# Shaping a minibinder against synaptotagmin-like protein 2

A leucine sat in a short loop between two strands of the target, synaptotagmin-like protein 2, and around it gathered a helical minibinder of 63 residues. Every structure and outcome here was a computer prediction of how the two might meet, with nothing measured at the bench.

Target sequence: MDSSFCLPSPIGIFGCSIAKRGLAVGFHFLSFFSITGKKLPTTGEVHIWVKECLDLPLLRGSHLNSFVKCTILPDTSRKSRQKTRAVGKTASPVFNHTMVYDGFRPEDLTEACVELTVWDHYKLTNQFLGGLRIGFGTGKSYGTEVDWMDSTPEEVALWEKMVNSPNTWIEATLPLRMLLIAKISK

Starting binder: PKIKDIKDLEELKKELGLTDELFELFKSEYKGGGESKLREALEEHIEDDKYVDDIVKVFVAND

Predicted complex (target, then binder):
Amino acid sequence: MDSSFCLPSPIGIFGCSIAKRGLAVGFHFLSFFSITGKKLPTTGEVHIWVKECLDLPLLRGSHLNSFVKCTILPDTSRKSRQKTRAVGKTASPVFNHTMVYDGFRPEDLTEACVELTVWDHYKLTNQFLGGLRIGFGTGKSYGTEVDWMDSTPEEVALWEKMVNSPNTWIEATLPLRMLLIAKISK
Amino acid sequence: PKIKDIKDLEELKKELGLTDELFELFKSEYKGGGESKLREALEEHIEDDKYVDDIVKVFVAND
């Protein structure tokens, strides 16, 4: 599949290839009620399997050394950031990395957003290649209007399915999109 | 080469491995928001925050 960020021109036959940058992921909400059948603490875990990217752009000729960052928004303490190893020399890296976040109360599931961002590492610099914001897309979090709760319909569908299917892995391949860098979690 | 020894922005671009796009971003953030905005952008894109102070000094020296 060609790169998804270039639209056909109106005069079109010689226009841009449409790029598809994709990220294949799995989401798993572990609920203690579902596991034990007991009334235990009201928190669970979100597990995020970062499987692979598809068709990343070759920004610097054949060089590509990509990795994925994950954070849970809001991230006021800046403690939720995790990342994969970098995978070189391919536009379709396989990470096969599972990130685990604990302490999720049921009410947090409507307020949180998982931000996944893909980066190309070269020398001392990381170049943003695209991202996802997987949550309910409500524009709000914990009573506050926030720009980062902007999930697309496909991103919402993944999150909603995970929430409604506790203790079950939900897989999707989602198109990476350009997030405003100033709105990427700090 | 060591970042502290770099004297101009084009050499800095080369040594950091910046794309044109990212280099223009850093220049724009510095011009619009000074050291504070430049520092925020660098922390997002530079591999290790220990380099940030030295990079900022190169921008300041070329202002």

That leucine was the target's L124, and the binder's L16, E47 and Y51 all leaned on it. The flanking strands carried W119 and H121 on one side and T125, N126 and Q127 on the other, with R60 in a nearby loop. Each variant was built from and compared with the best design so far, the template. All substitutions were in the binder.

## 1. T19A

T19A was predicted to diminish binding sharply. In a binder loop, T19 had formed a hydrogen bond with the target's Q127. Alanine has no hydroxyl to offer, and the variant could not be placed on the target with confidence, suggesting that this bond helped anchor the loop. The template kept threonine.

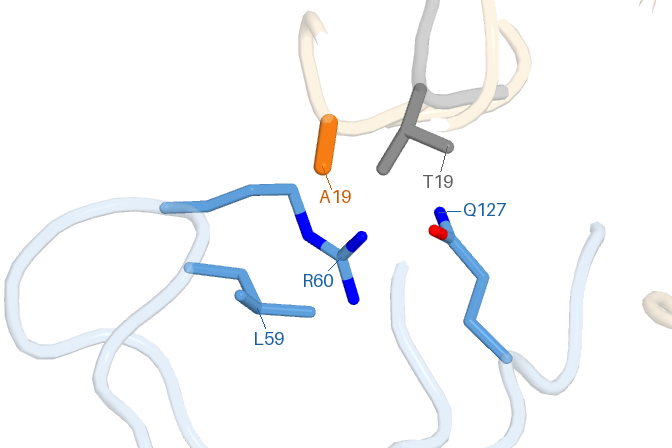
T19A near the target's L59, R60 and Q127, with the old side chain gray, the new one orange and target residues blue. Throughout, dashed lines are the polar contacts of just the one model drawn; a bond that most other predictions lack is treated as absent in the text.

## 2. T19S and Y51M

Together, T19S and Y51M ranked far lower and were discarded. Serine retained a hydroxyl but lacked threonine's methyl group, while flexible methionine replaced the ring in helix 4 that had rested on the target's L124. No reliable binding arrangement emerged, and either substitution could have been responsible.

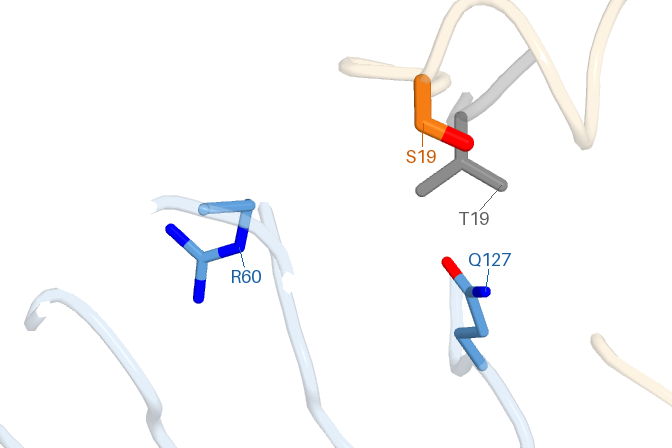
T19S beside the target's R60 and Q127.

## 3. L25V

With L25V, predicted binding was essentially unchanged. Neither leucine nor the shorter valine made lasting contact with the target from this spot in helix 2, so there was apparently little to lose. Leucine stayed.

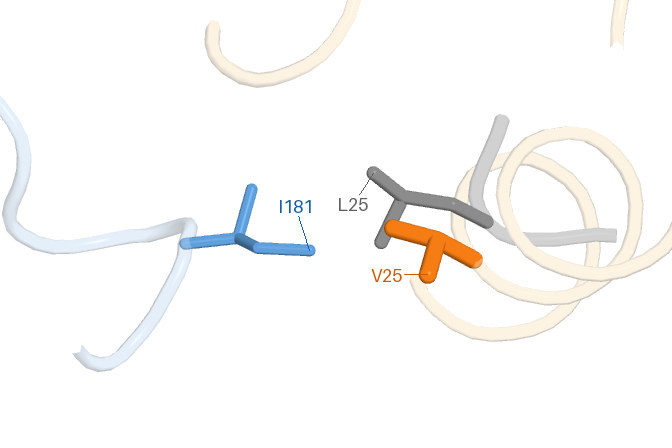
L25V and the target's I181.

## 4. E40L

E40L ranked about level with the template and was not adopted. This helix 3 glutamate had only grazed the target's K186, and leucine found no stable partner. Opposite charges so loosely associated probably contributed little.

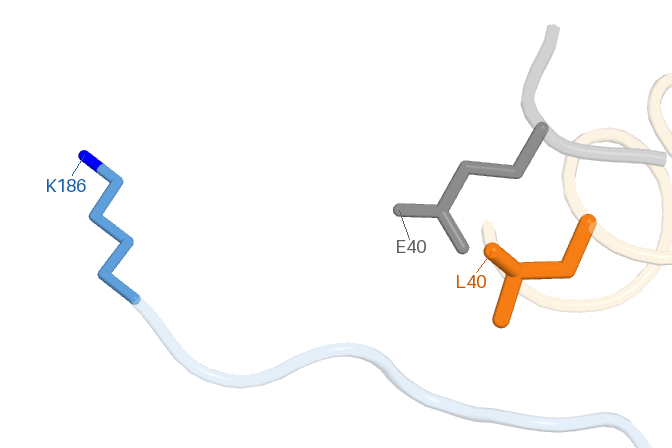
E40L and the target's K186.

## 5. L18M and I46V

The pair L18M and I46V was predicted to boost binding and became the new template. Both lay in binder loops. L18 had packed against the target's T125, which methionine only brushed. The smaller V46 kept isoleucine's light touch on L124 and T125 and added one on N126. Less bulk may have let that loop settle against the strand, but these faint contacts could not establish which substitution helped.

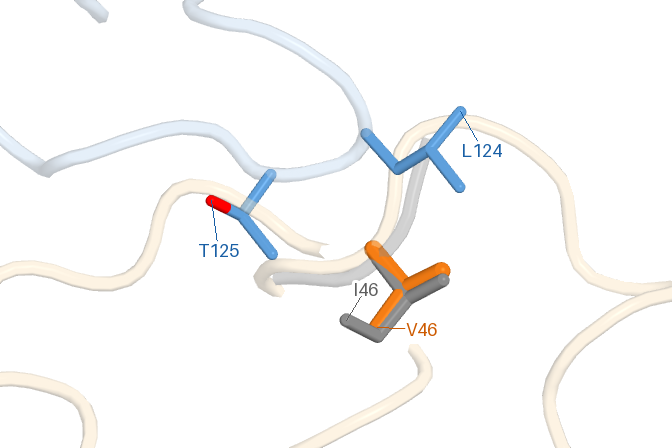
I46V beside the target's L124 and T125.

## 6. L22I and E43L

Predicted binding was reduced by L22I with E43L, and both were dropped. In helix 2, L22 had rested on the target's T125, whereas isoleucine, which branches closer to the backbone, lay against Q127. Position 43 in helix 3 had no persistent target contact before or after. The shifted packing was the more visible explanation, though it was not tested alone.

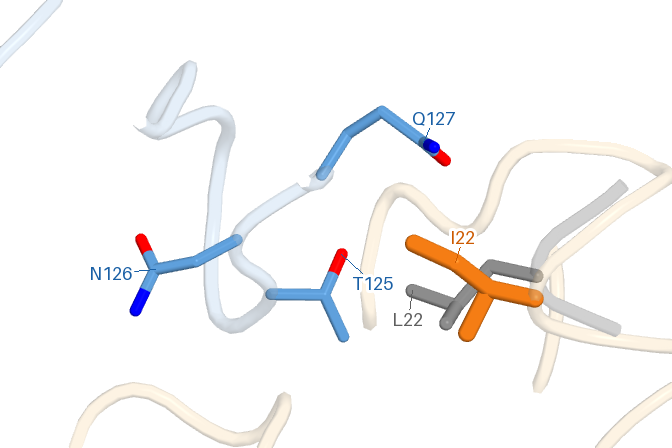
L22I near the target's T125, N126 and Q127.

## 7. E21I and L22V

Combining E21I with L22V ranked far lower, leaving the template as it was. E21 had just reached the target's Q127, and L22 had packed on T125. With two β-branched residues side by side in helix 2, the prediction gave no dependable complex. Such residues suit helices poorly and valine has less reach than leucine, so either shape or lost packing might have mattered.

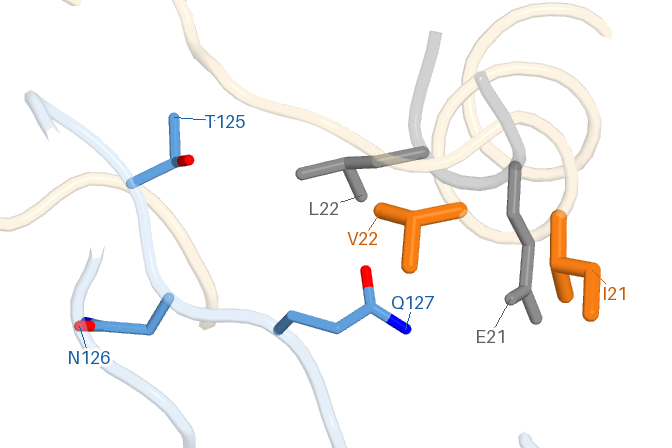
L22V and E21I near the target's T125, N126 and Q127.

## 8. E40S and V46I

E40S with V46I was predicted to diminish binding and was set aside. Serine gave up glutamate's glancing contact with the target's K183, and the restored isoleucine still skimmed L124 and T125 but no longer N126. Since position 40 had tolerated leucine earlier, this pointed toward a preference for valine at 46, although serine could also have weakened helix 3.

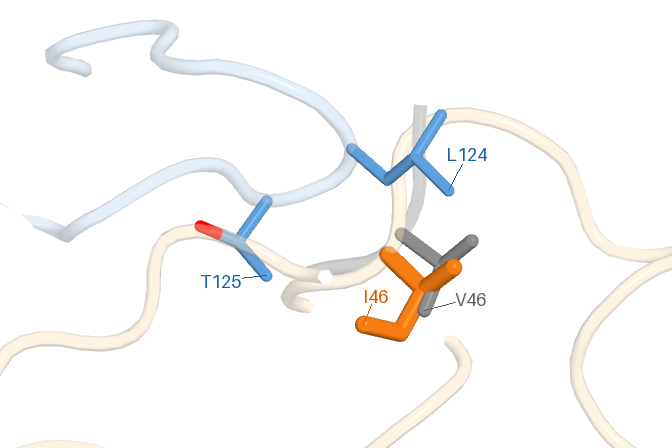
V46I beside the target's L124 and T125.

## 9. E21S and E47I

The variant carrying E21S and E47I ranked lower and was not kept. S21 grazed the target's Q127 much as glutamate had. In the loop at 47, isoleucine preserved the backbone bond to L124 and packed on H121, L124 and T125, but could not reproduce glutamate's hydrogen bonds to H121 and N126. Elsewhere, the binder's G17 lost its bond to R60, and H45 lost one to the backbone of N126. Nonpolar packing seemed a poor trade for this network, though E21S may have shared the cost.

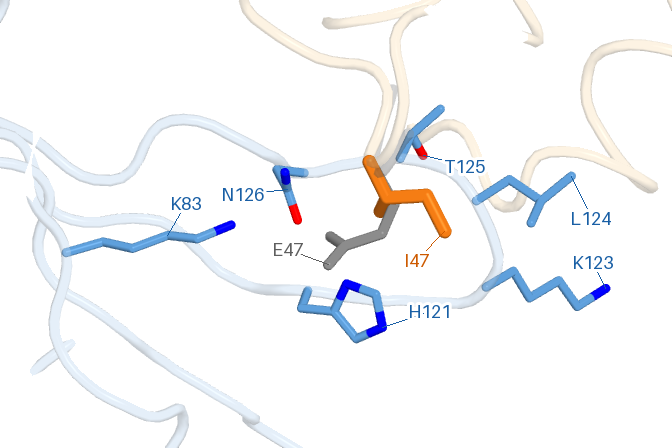
E47I among the target's K83, H121, L124, T125 and N126.

## 10. L16A

Predicted binding was improved by L16A, which joined the template. At the end of helix 1, alanine kept leucine's backbone hydrogen bonds to the target's L124 and T125 and still packed on L124. The binder's I3 now reached L124 too, while E47 lost its contacts with H121 and its backbone bond to L124. Those mixed changes did not fully explain the gain. Position 16 appeared to work largely through its backbone, and a smaller side chain may have made room around the target's leucine.

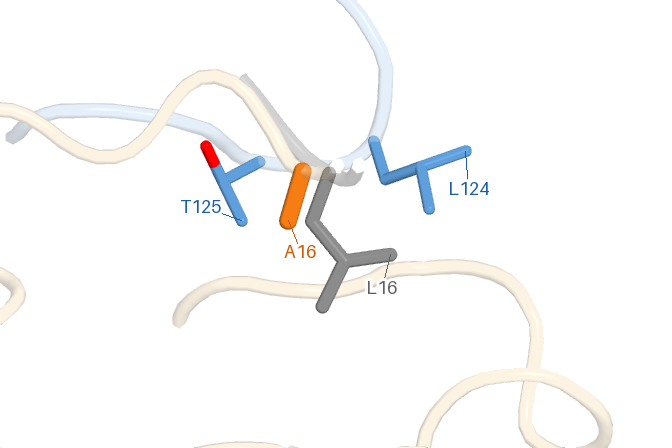
L16A against the target's L124 and T125.

## 11. A16D

A16D ranked far lower, and alanine was retained. Where a methyl group had met the target's L124, beside the backbone bonds to L124 and T125, there was now a carboxylate, and the binder had no convincing placement. Leucine and alanine had both been accommodated, so the likely problem was burying a charge in a nonpolar spot.

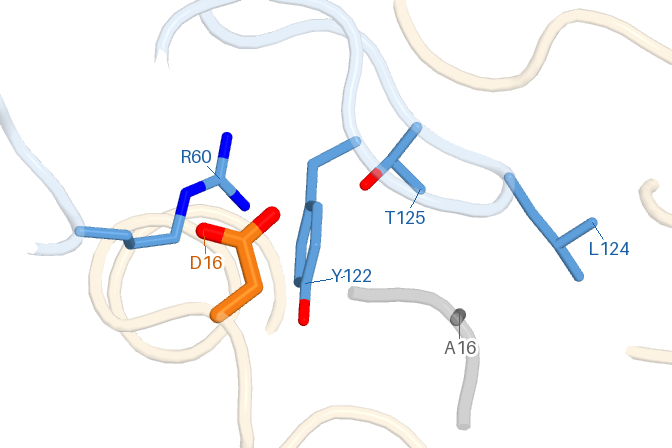
A16D, laid onto the earlier design's pose, near the target's R60, Y122, L124 and T125.

## 12. M18Q

A steep fall in predicted binding followed M18Q, which was rejected. M18 had made only marginal contact with the target's T125, yet the similarly sized, polar glutamine left the complex uncertain. So light a contact hardly accounted for this. Perhaps a hydrophobic residue here, leucine or methionine, held the binder's own loop in shape.

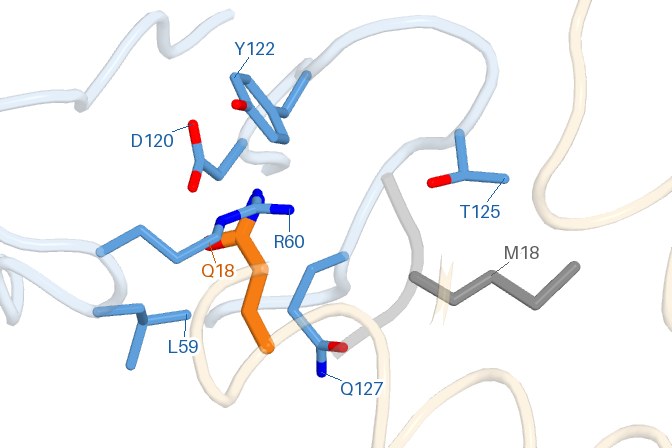
M18Q, laid onto the earlier design's pose, near the target's R60, Y122, T125 and Q127.

## 13. D63Q

D63Q left predicted binding about the same. Neither side chain engaged the target from the binder's C-terminus, so removing the charge apparently mattered little. Aspartate remained.

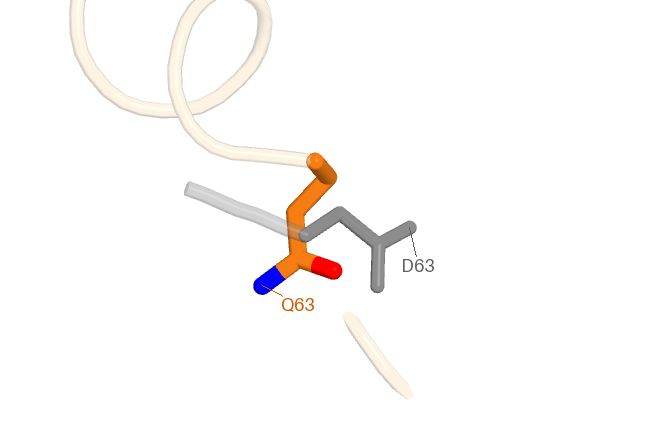
D63Q, with no target residue close enough to be drawn.

## 14. G17Y

G17Y was predicted to diminish binding severely and went no further. The backbone of this loop glycine had hydrogen-bonded to the target's R60 and T125, and with tyrosine no trustworthy arrangement was found. Glycine permits turns that other residues resist, so the ring may have distorted the loop or simply crowded the target.

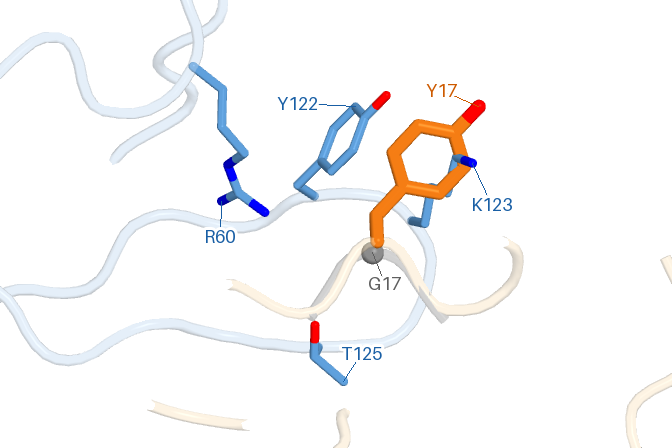
G17Y, laid onto the earlier design's pose, near the target's R60, Y122, K123 and T125.

## 15. E44V

E44V ranked higher and was carried forward. In the template, this helix 3 glutamate had only skimmed the target's K69 and W119. Valine packed against W119, and the binder's E47 regained its packing on H121 and its backbone bond to L124. A compact hydrophobic group plausibly suited the tryptophan ring better than a carboxylate, and may have helped seat the following loop.

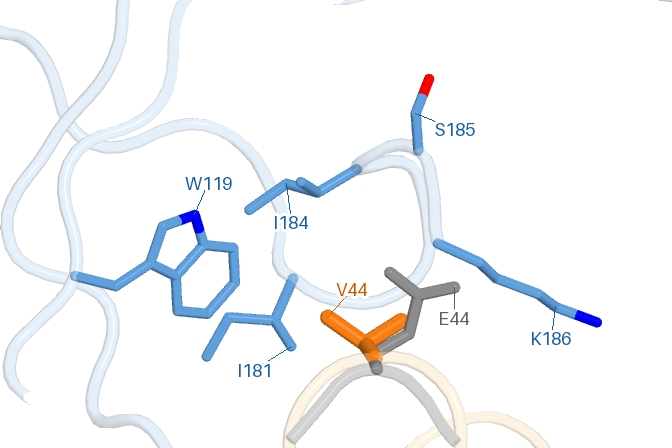
E44V near the target's W119, I181, I184 and K186.

## 16. E47Y

Predicted binding was greatly reduced by E47Y, so glutamate stayed. E47 had formed a salt bridge with the target's K83 and a hydrogen bond with N126. Tyrosine packed on F67, H121 and N126, kept the backbone bond to L124 and made a backbone hydrogen bond with K83, but lost both of those glutamate interactions. As with isoleucine, added packing did not appear to replace the carboxylate.

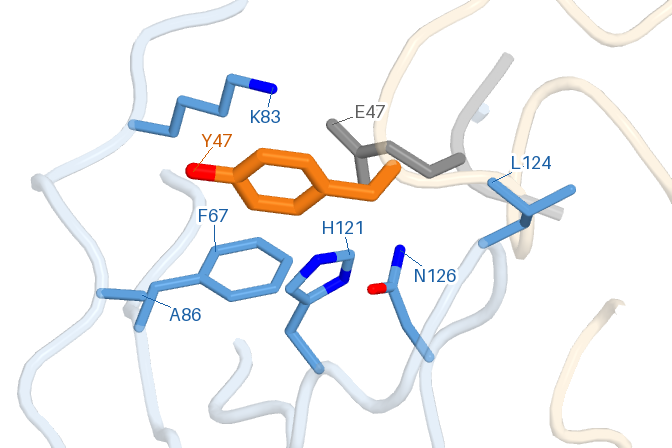
E47Y among the target's F67, K83, H121, L124 and N126.

## 17. V44L

V44L ranked roughly even with the template and was not taken up. Leucine kept valine's contact with the target's W119 and extended to I181, I184 and K186, but the binder's H45 lost its own packing on W119. The gain and loss may have cancelled.

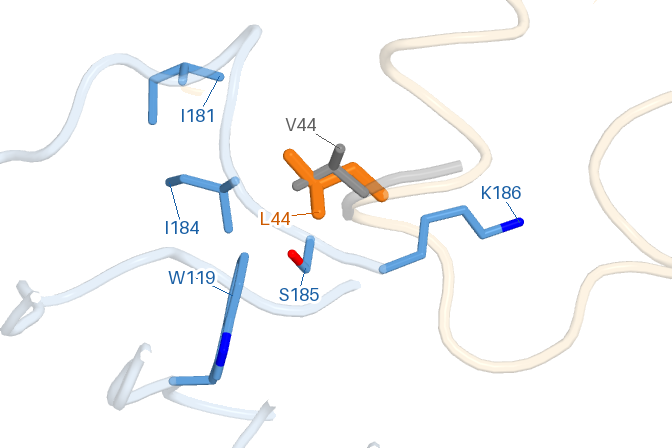
V44L near the target's W119, I181, I184 and K186.

## What this target wanted

The best design carried L16A, L18M, E44V and I46V. It ranked far higher than the starting binder, and its interface was predicted with confidence.

Final binder: PKIKDIKDLEELKKEAGMTDELFELFKSEYKGGGESKLREALEVHVEDDKYVDDIVKVFVAND

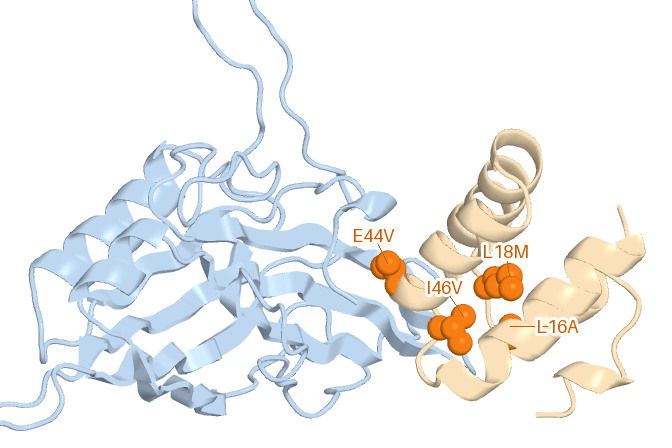
The whole final complex, with the target pale blue, the binder pale orange and side chains that differ from the start as orange spheres.

The predictions favored a binder that gripped the target's K123 to Q127 stretch from both sides, largely through backbone hydrogen bonds. On one side, the binder's K14, A16 and G17 supplied those bonds. This segment did best with a small nonpolar residue at 16, glycine at 17, a hydrophobic residue at 18, and threonine at 19 to bond with Q127. L22 packed on T125, while I3 and Y51 enclosed L124, although the preferences at 22 and 51 rested only on paired substitutions.

On the other side, the backbones of the binder's H45 and E47 paired with the target's N126 and L124. Here the predictions favored valine or leucine at 44 against W119, probably valine at 46, and glutamate at 47 to engage K83 and N126.

They disfavored a charge at 16, bulk at 17, a polar residue at 18, loss of the threonine at 19, and trading the carboxylate at 47 for more packing. Single substitutions at 25, 40 and 63 made little difference. Across the site, matching side-chain chemistry and preserving the backbone pairing appeared to matter more than touching additional target residues.